Designing a nanobody against a Peptoniphilus N-acetyltransferase domain protein

The target is an N-acetyltransferase domain-containing protein from Peptoniphilus, possibly just one domain of it. The site combines a polar loop, a strand bearing a tyrosine, and a phenylalanine from a nearby helix.

Target sequence: MRGFFIGYKDTKQKRKEKLMNIQNDGKQFYVGDASDPKAFLAYEYVDEHTVRAYHTVTKKEMQGQGMAWKLYAAFMDFVKKENLKVRPDCSYVKKKMEASEEDRPYLAE

Starting nanobody: DVQLVESGGGLVQPGGSLRLSCAASESNGRIFVMAWYRQGPGEQRELVAVIFPGGSTIYADSVKGRFTISRDNAKNMVYLLMSNLRPEDTAVYYCNRNELSPWGQGTQVTVSS

Numbering runs sequentially along each chain, without an antibody scheme. At the start, the binder's three recognition loops, CDR1, CDR2 and CDR3, meet the target's Asn24 to Lys27 loop, along with its Tyr45, Val46, Phe78 and Glu82. Every structure and every effect on binding here is computed, not measured. Each variant is compared with its parent, the best design so far.

What happens with F32P in CDR1 and E99F in CDR3?

Prediction: The variant ranks far worse and has no reliable pose. Binder Phe32 only grazes target Tyr45 in the parent, while Glu99 forms a salt bridge with target Lys27. Phenylalanine cannot keep that bridge and proline restricts the backbone, so either could be responsible.

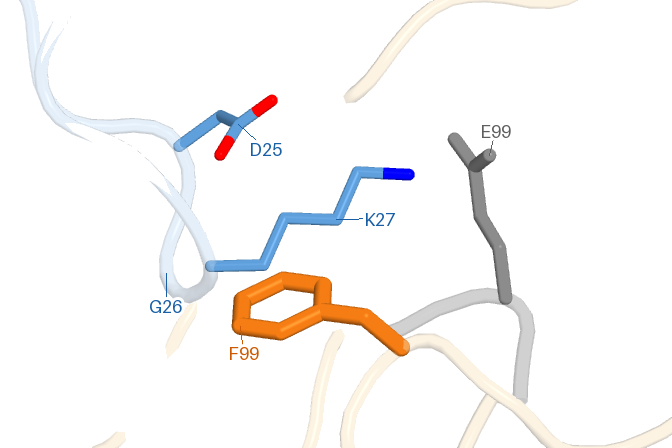
E99F on the parent's pose near target Asp25, Gly26 and Lys27, with the old side chain gray, the new one orange and target residues blue. The close-ups each come from a single predicted structure, whose polar contacts are dashed; a bond that most other predictions lack is treated as absent in the text.

How does F32A fare alongside P53M in CDR2?

Prediction: The calculation strongly disfavors the pair. Both original residues touch target Tyr45, Pro53 more closely, and the variant cannot be placed with confidence. Losing the aromatic ring or proline's rigidity may unsettle this patch.

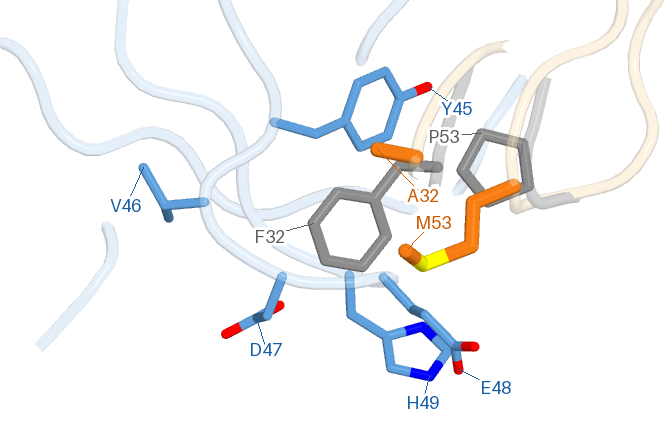
F32A and P53M on the parent's pose, beside target Tyr45 through His49.

What does the charge reversal E99R do alone?

Prediction: The modelled interaction gets much weaker, with no dependable pose. Arginine puts a positive charge where glutamate paired with target Lys27, a bridge this parent may rely on.

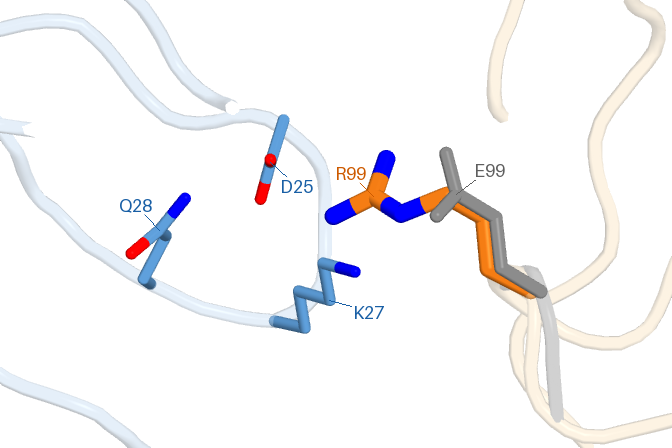
E99R on the parent's pose, near target Asp25, Lys27 and Gln28.

What if CDR2 takes both F52S and P53I?

Prediction: This variant ranks far worse, and its placement is uncertain. In the parent, Phe52 nestles against target Gly26, Tyr45 and Phe78, with Pro53 also against the tyrosine. Small, polar serine probably fills that aromatic space poorly, though isoleucine may contribute too.

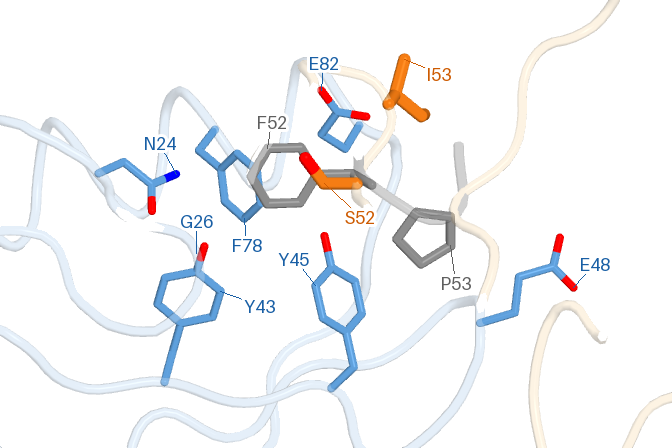
F52S and P53I among target residues including Gly26, Tyr45 and Phe78.

How does F32L do by itself?

Prediction: It is predicted to be strongly deleterious. Leucine keeps the position hydrophobic, yet no convincing pose emerges. The faint contact between binder Phe32 and target Tyr45 does not explain so large an effect.

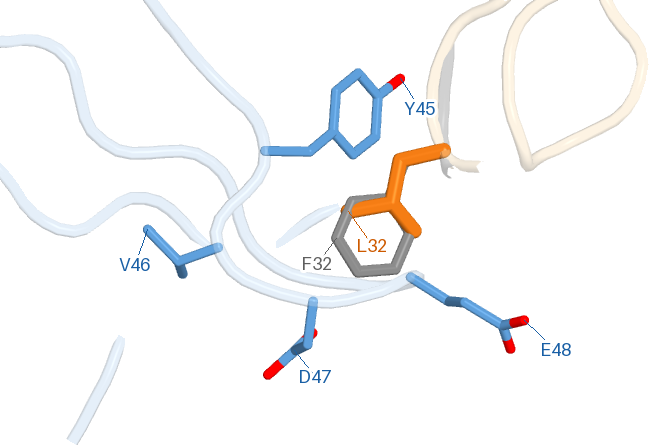
F32L on the parent's pose, beside target Tyr45 through Glu48.

What follows from V33T in CDR1 with N98S in CDR3?

Prediction: The variant is predicted to bind much more weakly, and its pose is unresolved. The parent's Val33 rests on target Tyr45, and its Asn98 hydrogen-bonds to the backbone of target Gly26. Threonine adds polarity to a nonpolar contact, while serine may be too short for the bond.

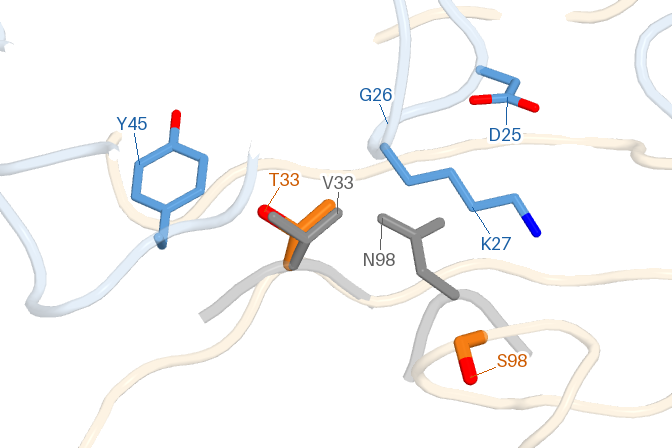
V33T and N98S on the parent's pose, with target Asp25 through Lys27 and Tyr45.

What is the effect of I58V in CDR2?

Prediction: It ranks worse. Binder Ile58 lies against target Asn24, and valine, one carbon smaller, may reach it less well. The variant's pose is too uncertain to confirm this.

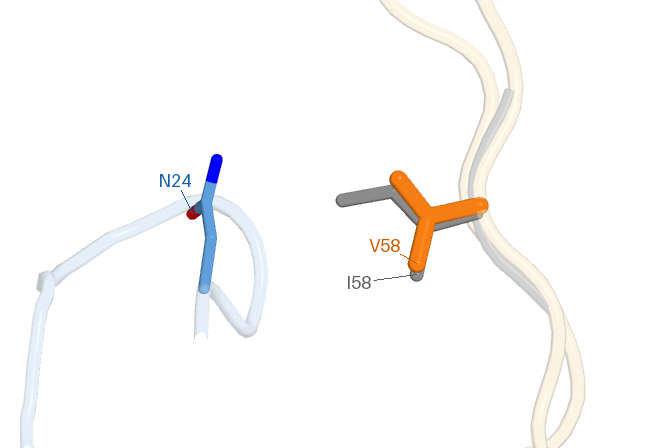
I58V on the parent's pose, next to target Asn24.

How do F52Y and E99D fare together?

Prediction: They are strongly disfavored, leaving no trustworthy pose. Tyrosine adds a hydroxyl to the ring that meets target Tyr45 and Phe78, and aspartate shortens the reach toward target Lys27. Either could spoil a close fit.

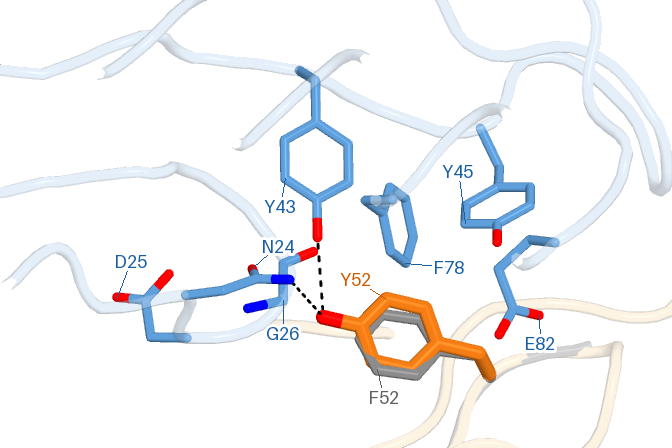
F52Y with target residues including Gly26, Tyr45 and Phe78.

What about R30K in CDR1 with L100D in CDR3?

Prediction: The modelled interaction gets stronger, and both substitutions enter the parent. Binder Arg30 hydrogen-bonds to the backbone of target Val46, whereas Lys30 has no lasting contact, and neither does leucine or aspartate at binder position 100. The contacts do not explain the gain.

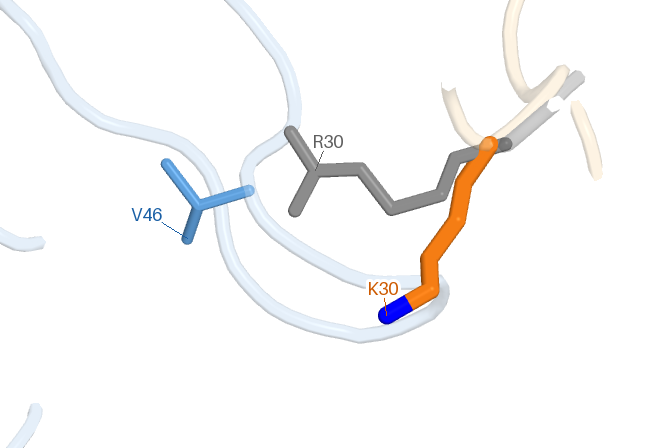
R30K beside target Val46.

How does this parent respond to F52Y with S56K, both in CDR2?

Prediction: The variant ranks far worse and finds no clear pose. Lysine replaces a serine that hydrogen-bonds to target Glu82, and may be too long despite its complementary charge. The hydroxyl of binder Tyr52 is again a suspect, but it is not tested alone.

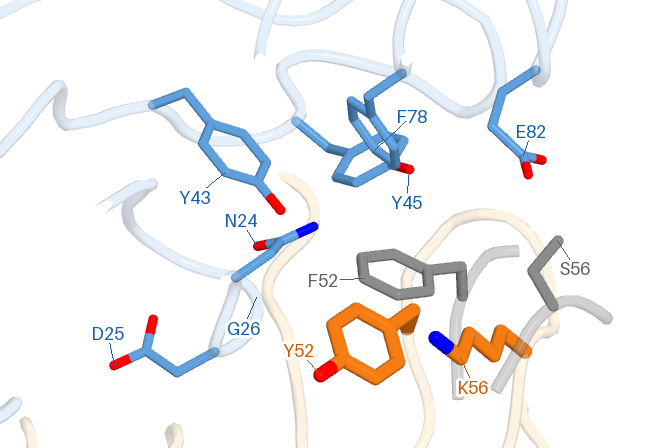
F52Y and S56K near target Tyr45, Phe78 and Glu82.

What does F32L do in the present background?

Prediction: This time it is predicted to be beneficial, and it is kept. Binder Phe32 now lies along target Tyr45, Val46, Asp47 and Glu48, and leucine retains all but Val46. With position 32 more closely engaged, a smaller hydrophobic side chain may fit better. The reversal shows how much a substitution can depend on its background, here R30K and L100D.

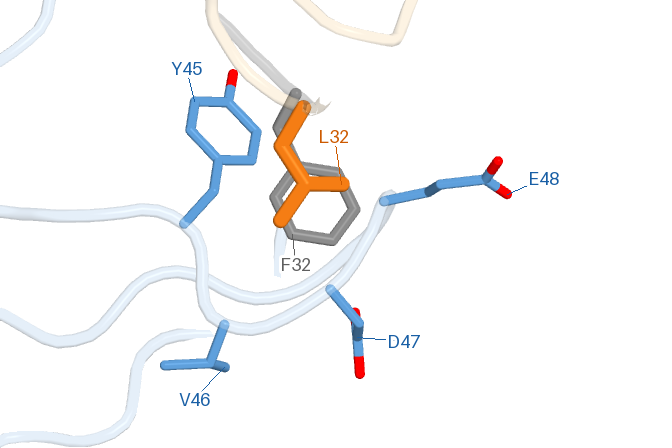
F32L beside target Tyr45, Val46, Asp47 and Glu48.

What happens when CDR1 takes K30R and M34L?

Prediction: The modelled interaction gets much weaker, and the pose becomes unreliable. In this parent Lys30 forms a salt bridge with target Glu48, while Met34 makes no consistent target contact. Arginine may alter the bridge's geometry, or leucine may disturb the nanobody's own packing.

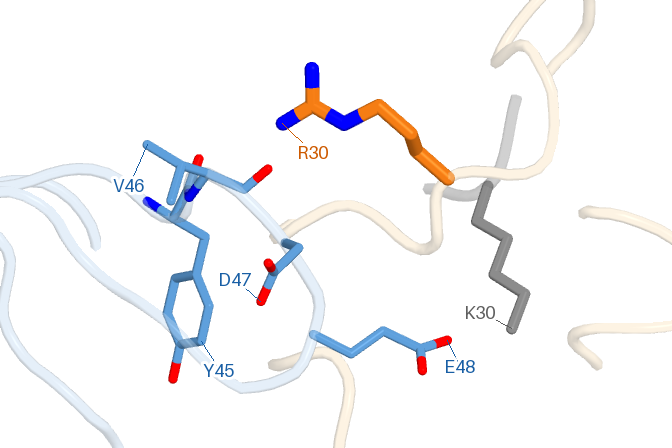
K30R on the parent's pose, near target Tyr45 through Glu48.

How does E99R fare on this parent?

Prediction: The variant is predicted to bind more tightly and becomes the parent. By now binder Glu99 only brushes target Lys27, so there is presumably little to lose. Arg99 lies against target Lys27, Gln28 and Phe40 and hydrogen-bonds to Gln28. The binder also shifts, letting its framework Tyr37 hydrogen-bond to target Asp25 and Lys27.

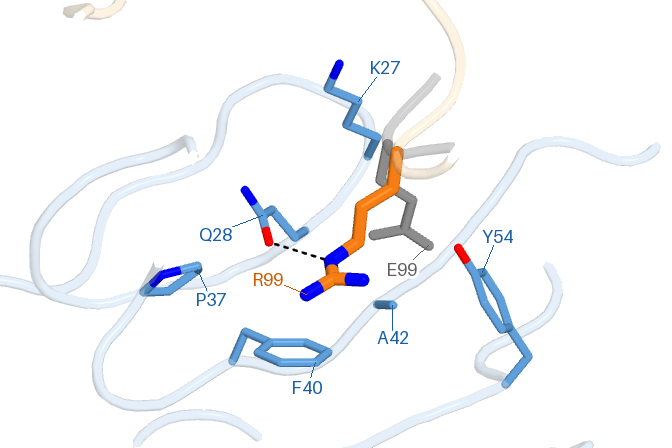
E99R with the old binder laid onto the new pose, near target Lys27, Gln28 and Phe40.

What comes of combining P53W and R99D?

Prediction: The pair ranks worse. Binder Trp53 keeps proline's contact with target Glu48 but not Tyr45, and Asp99 keeps none of arginine's. As the pose moves, binder Tyr37 loses its hydrogen bonds, although binder Asn98 gains one to the backbone of target Asp25. Neither substitution can be singled out.

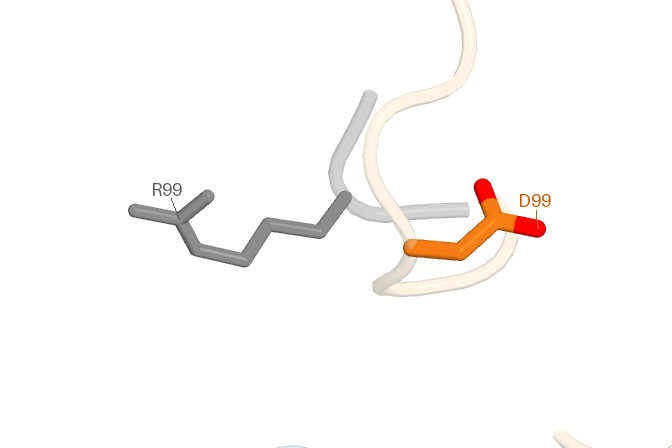
R99D with the old binder laid onto the new pose and no target residue near enough to draw.

What does R99W do?

Prediction: It is disfavored by the calculation. Tryptophan still touches target Lys27 but gives up Gln28 and Phe40. In the shifted pose, hydrogen bonds from binder Tyr37 to target Asp25 and from binder Asn96 to target Lys27 disappear, suggesting that the rigid ring fits awkwardly.

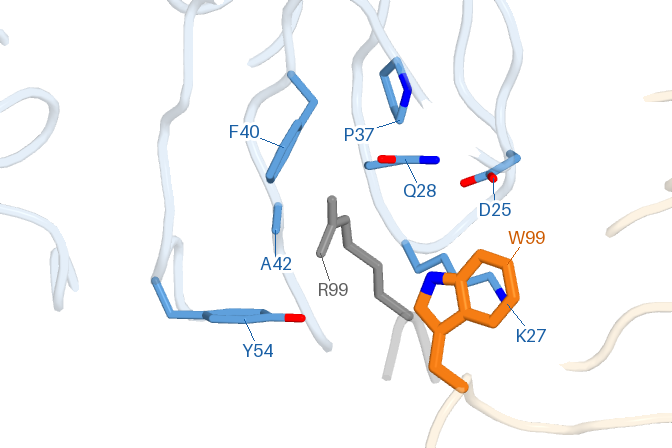
R99W among target residues including Lys27, Gln28 and Phe40.

How do L32F and A35L in CDR1 affect the design?

Prediction: Together they are predicted to be strongly deleterious. Binder Phe32 loses leucine's hold on target Tyr45, Asp47 and Glu48. Binder Ala35 scarcely reaches target Asp25, whereas Leu35 presses on target Lys27. The pose moves, breaking the binder's Lys30 salt bridge and Tyr37 hydrogen bonds, perhaps because of added bulk at either position.

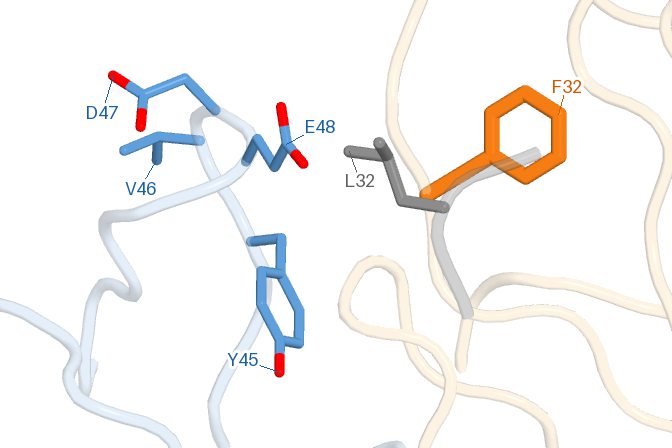
L32F with target Tyr45 through Glu48.

And what about R99M?

Prediction: It is predicted to be about neutral, so the parent keeps arginine. Methionine makes no stable target contact, the pose shifts, and binder Tyr37 loses its bonds to target Asp25 and Lys27. The contacts do not explain the tie, which warns against treating arginine's interactions as essential.

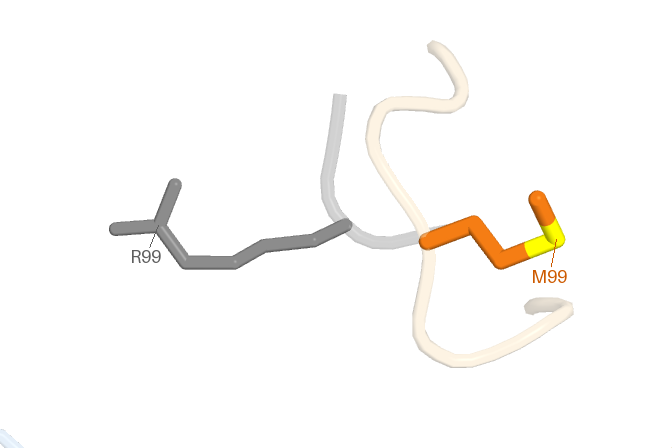
R99M with the old binder laid onto the new pose and no target residue within drawing range.

What if CDR2 takes F52W and I58T?

Prediction: The calculation favors the pair, and both are carried forward. Binder Trp52 meets target Gly26, Tyr45 and Phe78 as phenylalanine does, possibly filling the space more fully, while Thr58 lets go of target Asn24. In the binder's framework, Arg45 gains backbone hydrogen bonds to target Asp33 and Ala34 and rests on target Ser35. Binder Tyr37 releases target Lys27, and binder Ser56 loses its bond to target Glu82. The credit cannot be divided between the substitutions.

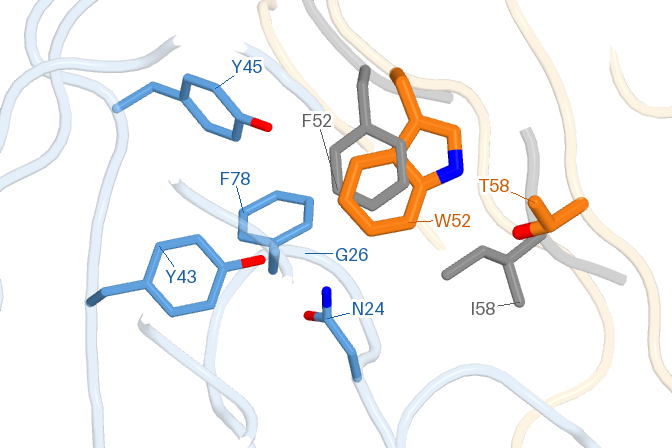
F52W and I58T near target Asn24, Gly26, Tyr45 and Phe78.

What is the effect of P53R?

Prediction: It ranks far worse. Arginine touches target Tyr45 and Glu48, as proline does. Binder Leu32 loses target Asp47, while binder Tyr37 regains its bond to target Lys27. These modest changes hardly explain the drop, so proline's shaping of CDR2 may be what matters.

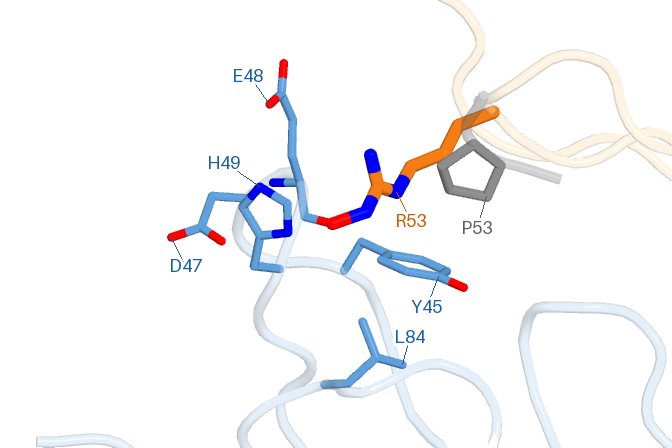
P53R near target Tyr45, Asp47 and Glu48.

The best design overall carries R30K, F32L, F52W, I58T, E99R and L100D. It ranks far better than the starting nanobody, and its interface is predicted with confidence.

Final sequence: DVQLVESGGGLVQPGGSLRLSCAASESNGKILVMAWYRQGPGEQRELVAVIWPGGSTTYADSVKGRFTISRDNAKNMVYLLMSNLRPEDTAVYYCNRNRDSPWGQGTQVTVSS

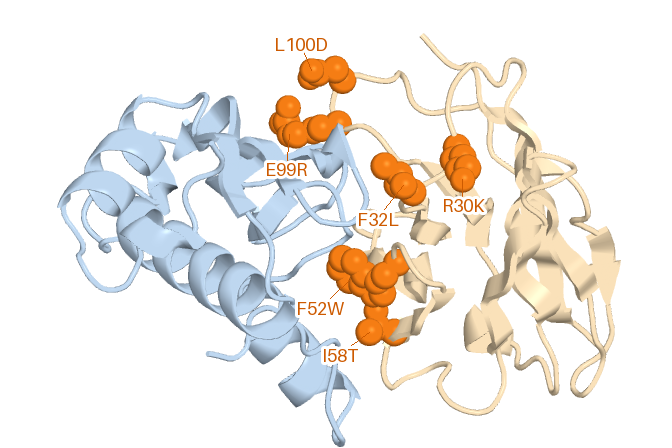
The final complex, with the target pale blue, the binder pale orange and side chains that differ from the start as orange spheres.

The predictions favor a binder that surrounds target Tyr45 with hydrophobic side chains: Leu32, Val33, Pro53 and a large aromatic at 52, where tryptophan also reaches target Gly26 and Phe78. The target's polar loop calls for hydrogen-bonding partners, with binder Tyr37 meeting target Asp25 and binder Asn96 meeting target Lys27, while binder Leu47 and Val50 pack against that aspartate. Binder position 99 suits a long, flexible side chain once its original salt bridge has faded. Arginine reaches target Gln28 and Phe40, though methionine ranks about as well. The framework extends the interface, with binder Gln44, Arg45 and Trp103 along target Asp33 to Ser35, and binder Glu46 paired with target Lys18.

The calculations argue against replacing binder Pro53 or putting tryptophan at 99. They also discourage serine or tyrosine at 52, aspartate at 99 and leucine at 35, although these appear only in paired substitutions. Such preferences depend on context: F32L and E99R are both strongly disfavored in the starting design and favored later, so a rejected substitution can be worth revisiting after the parent changes.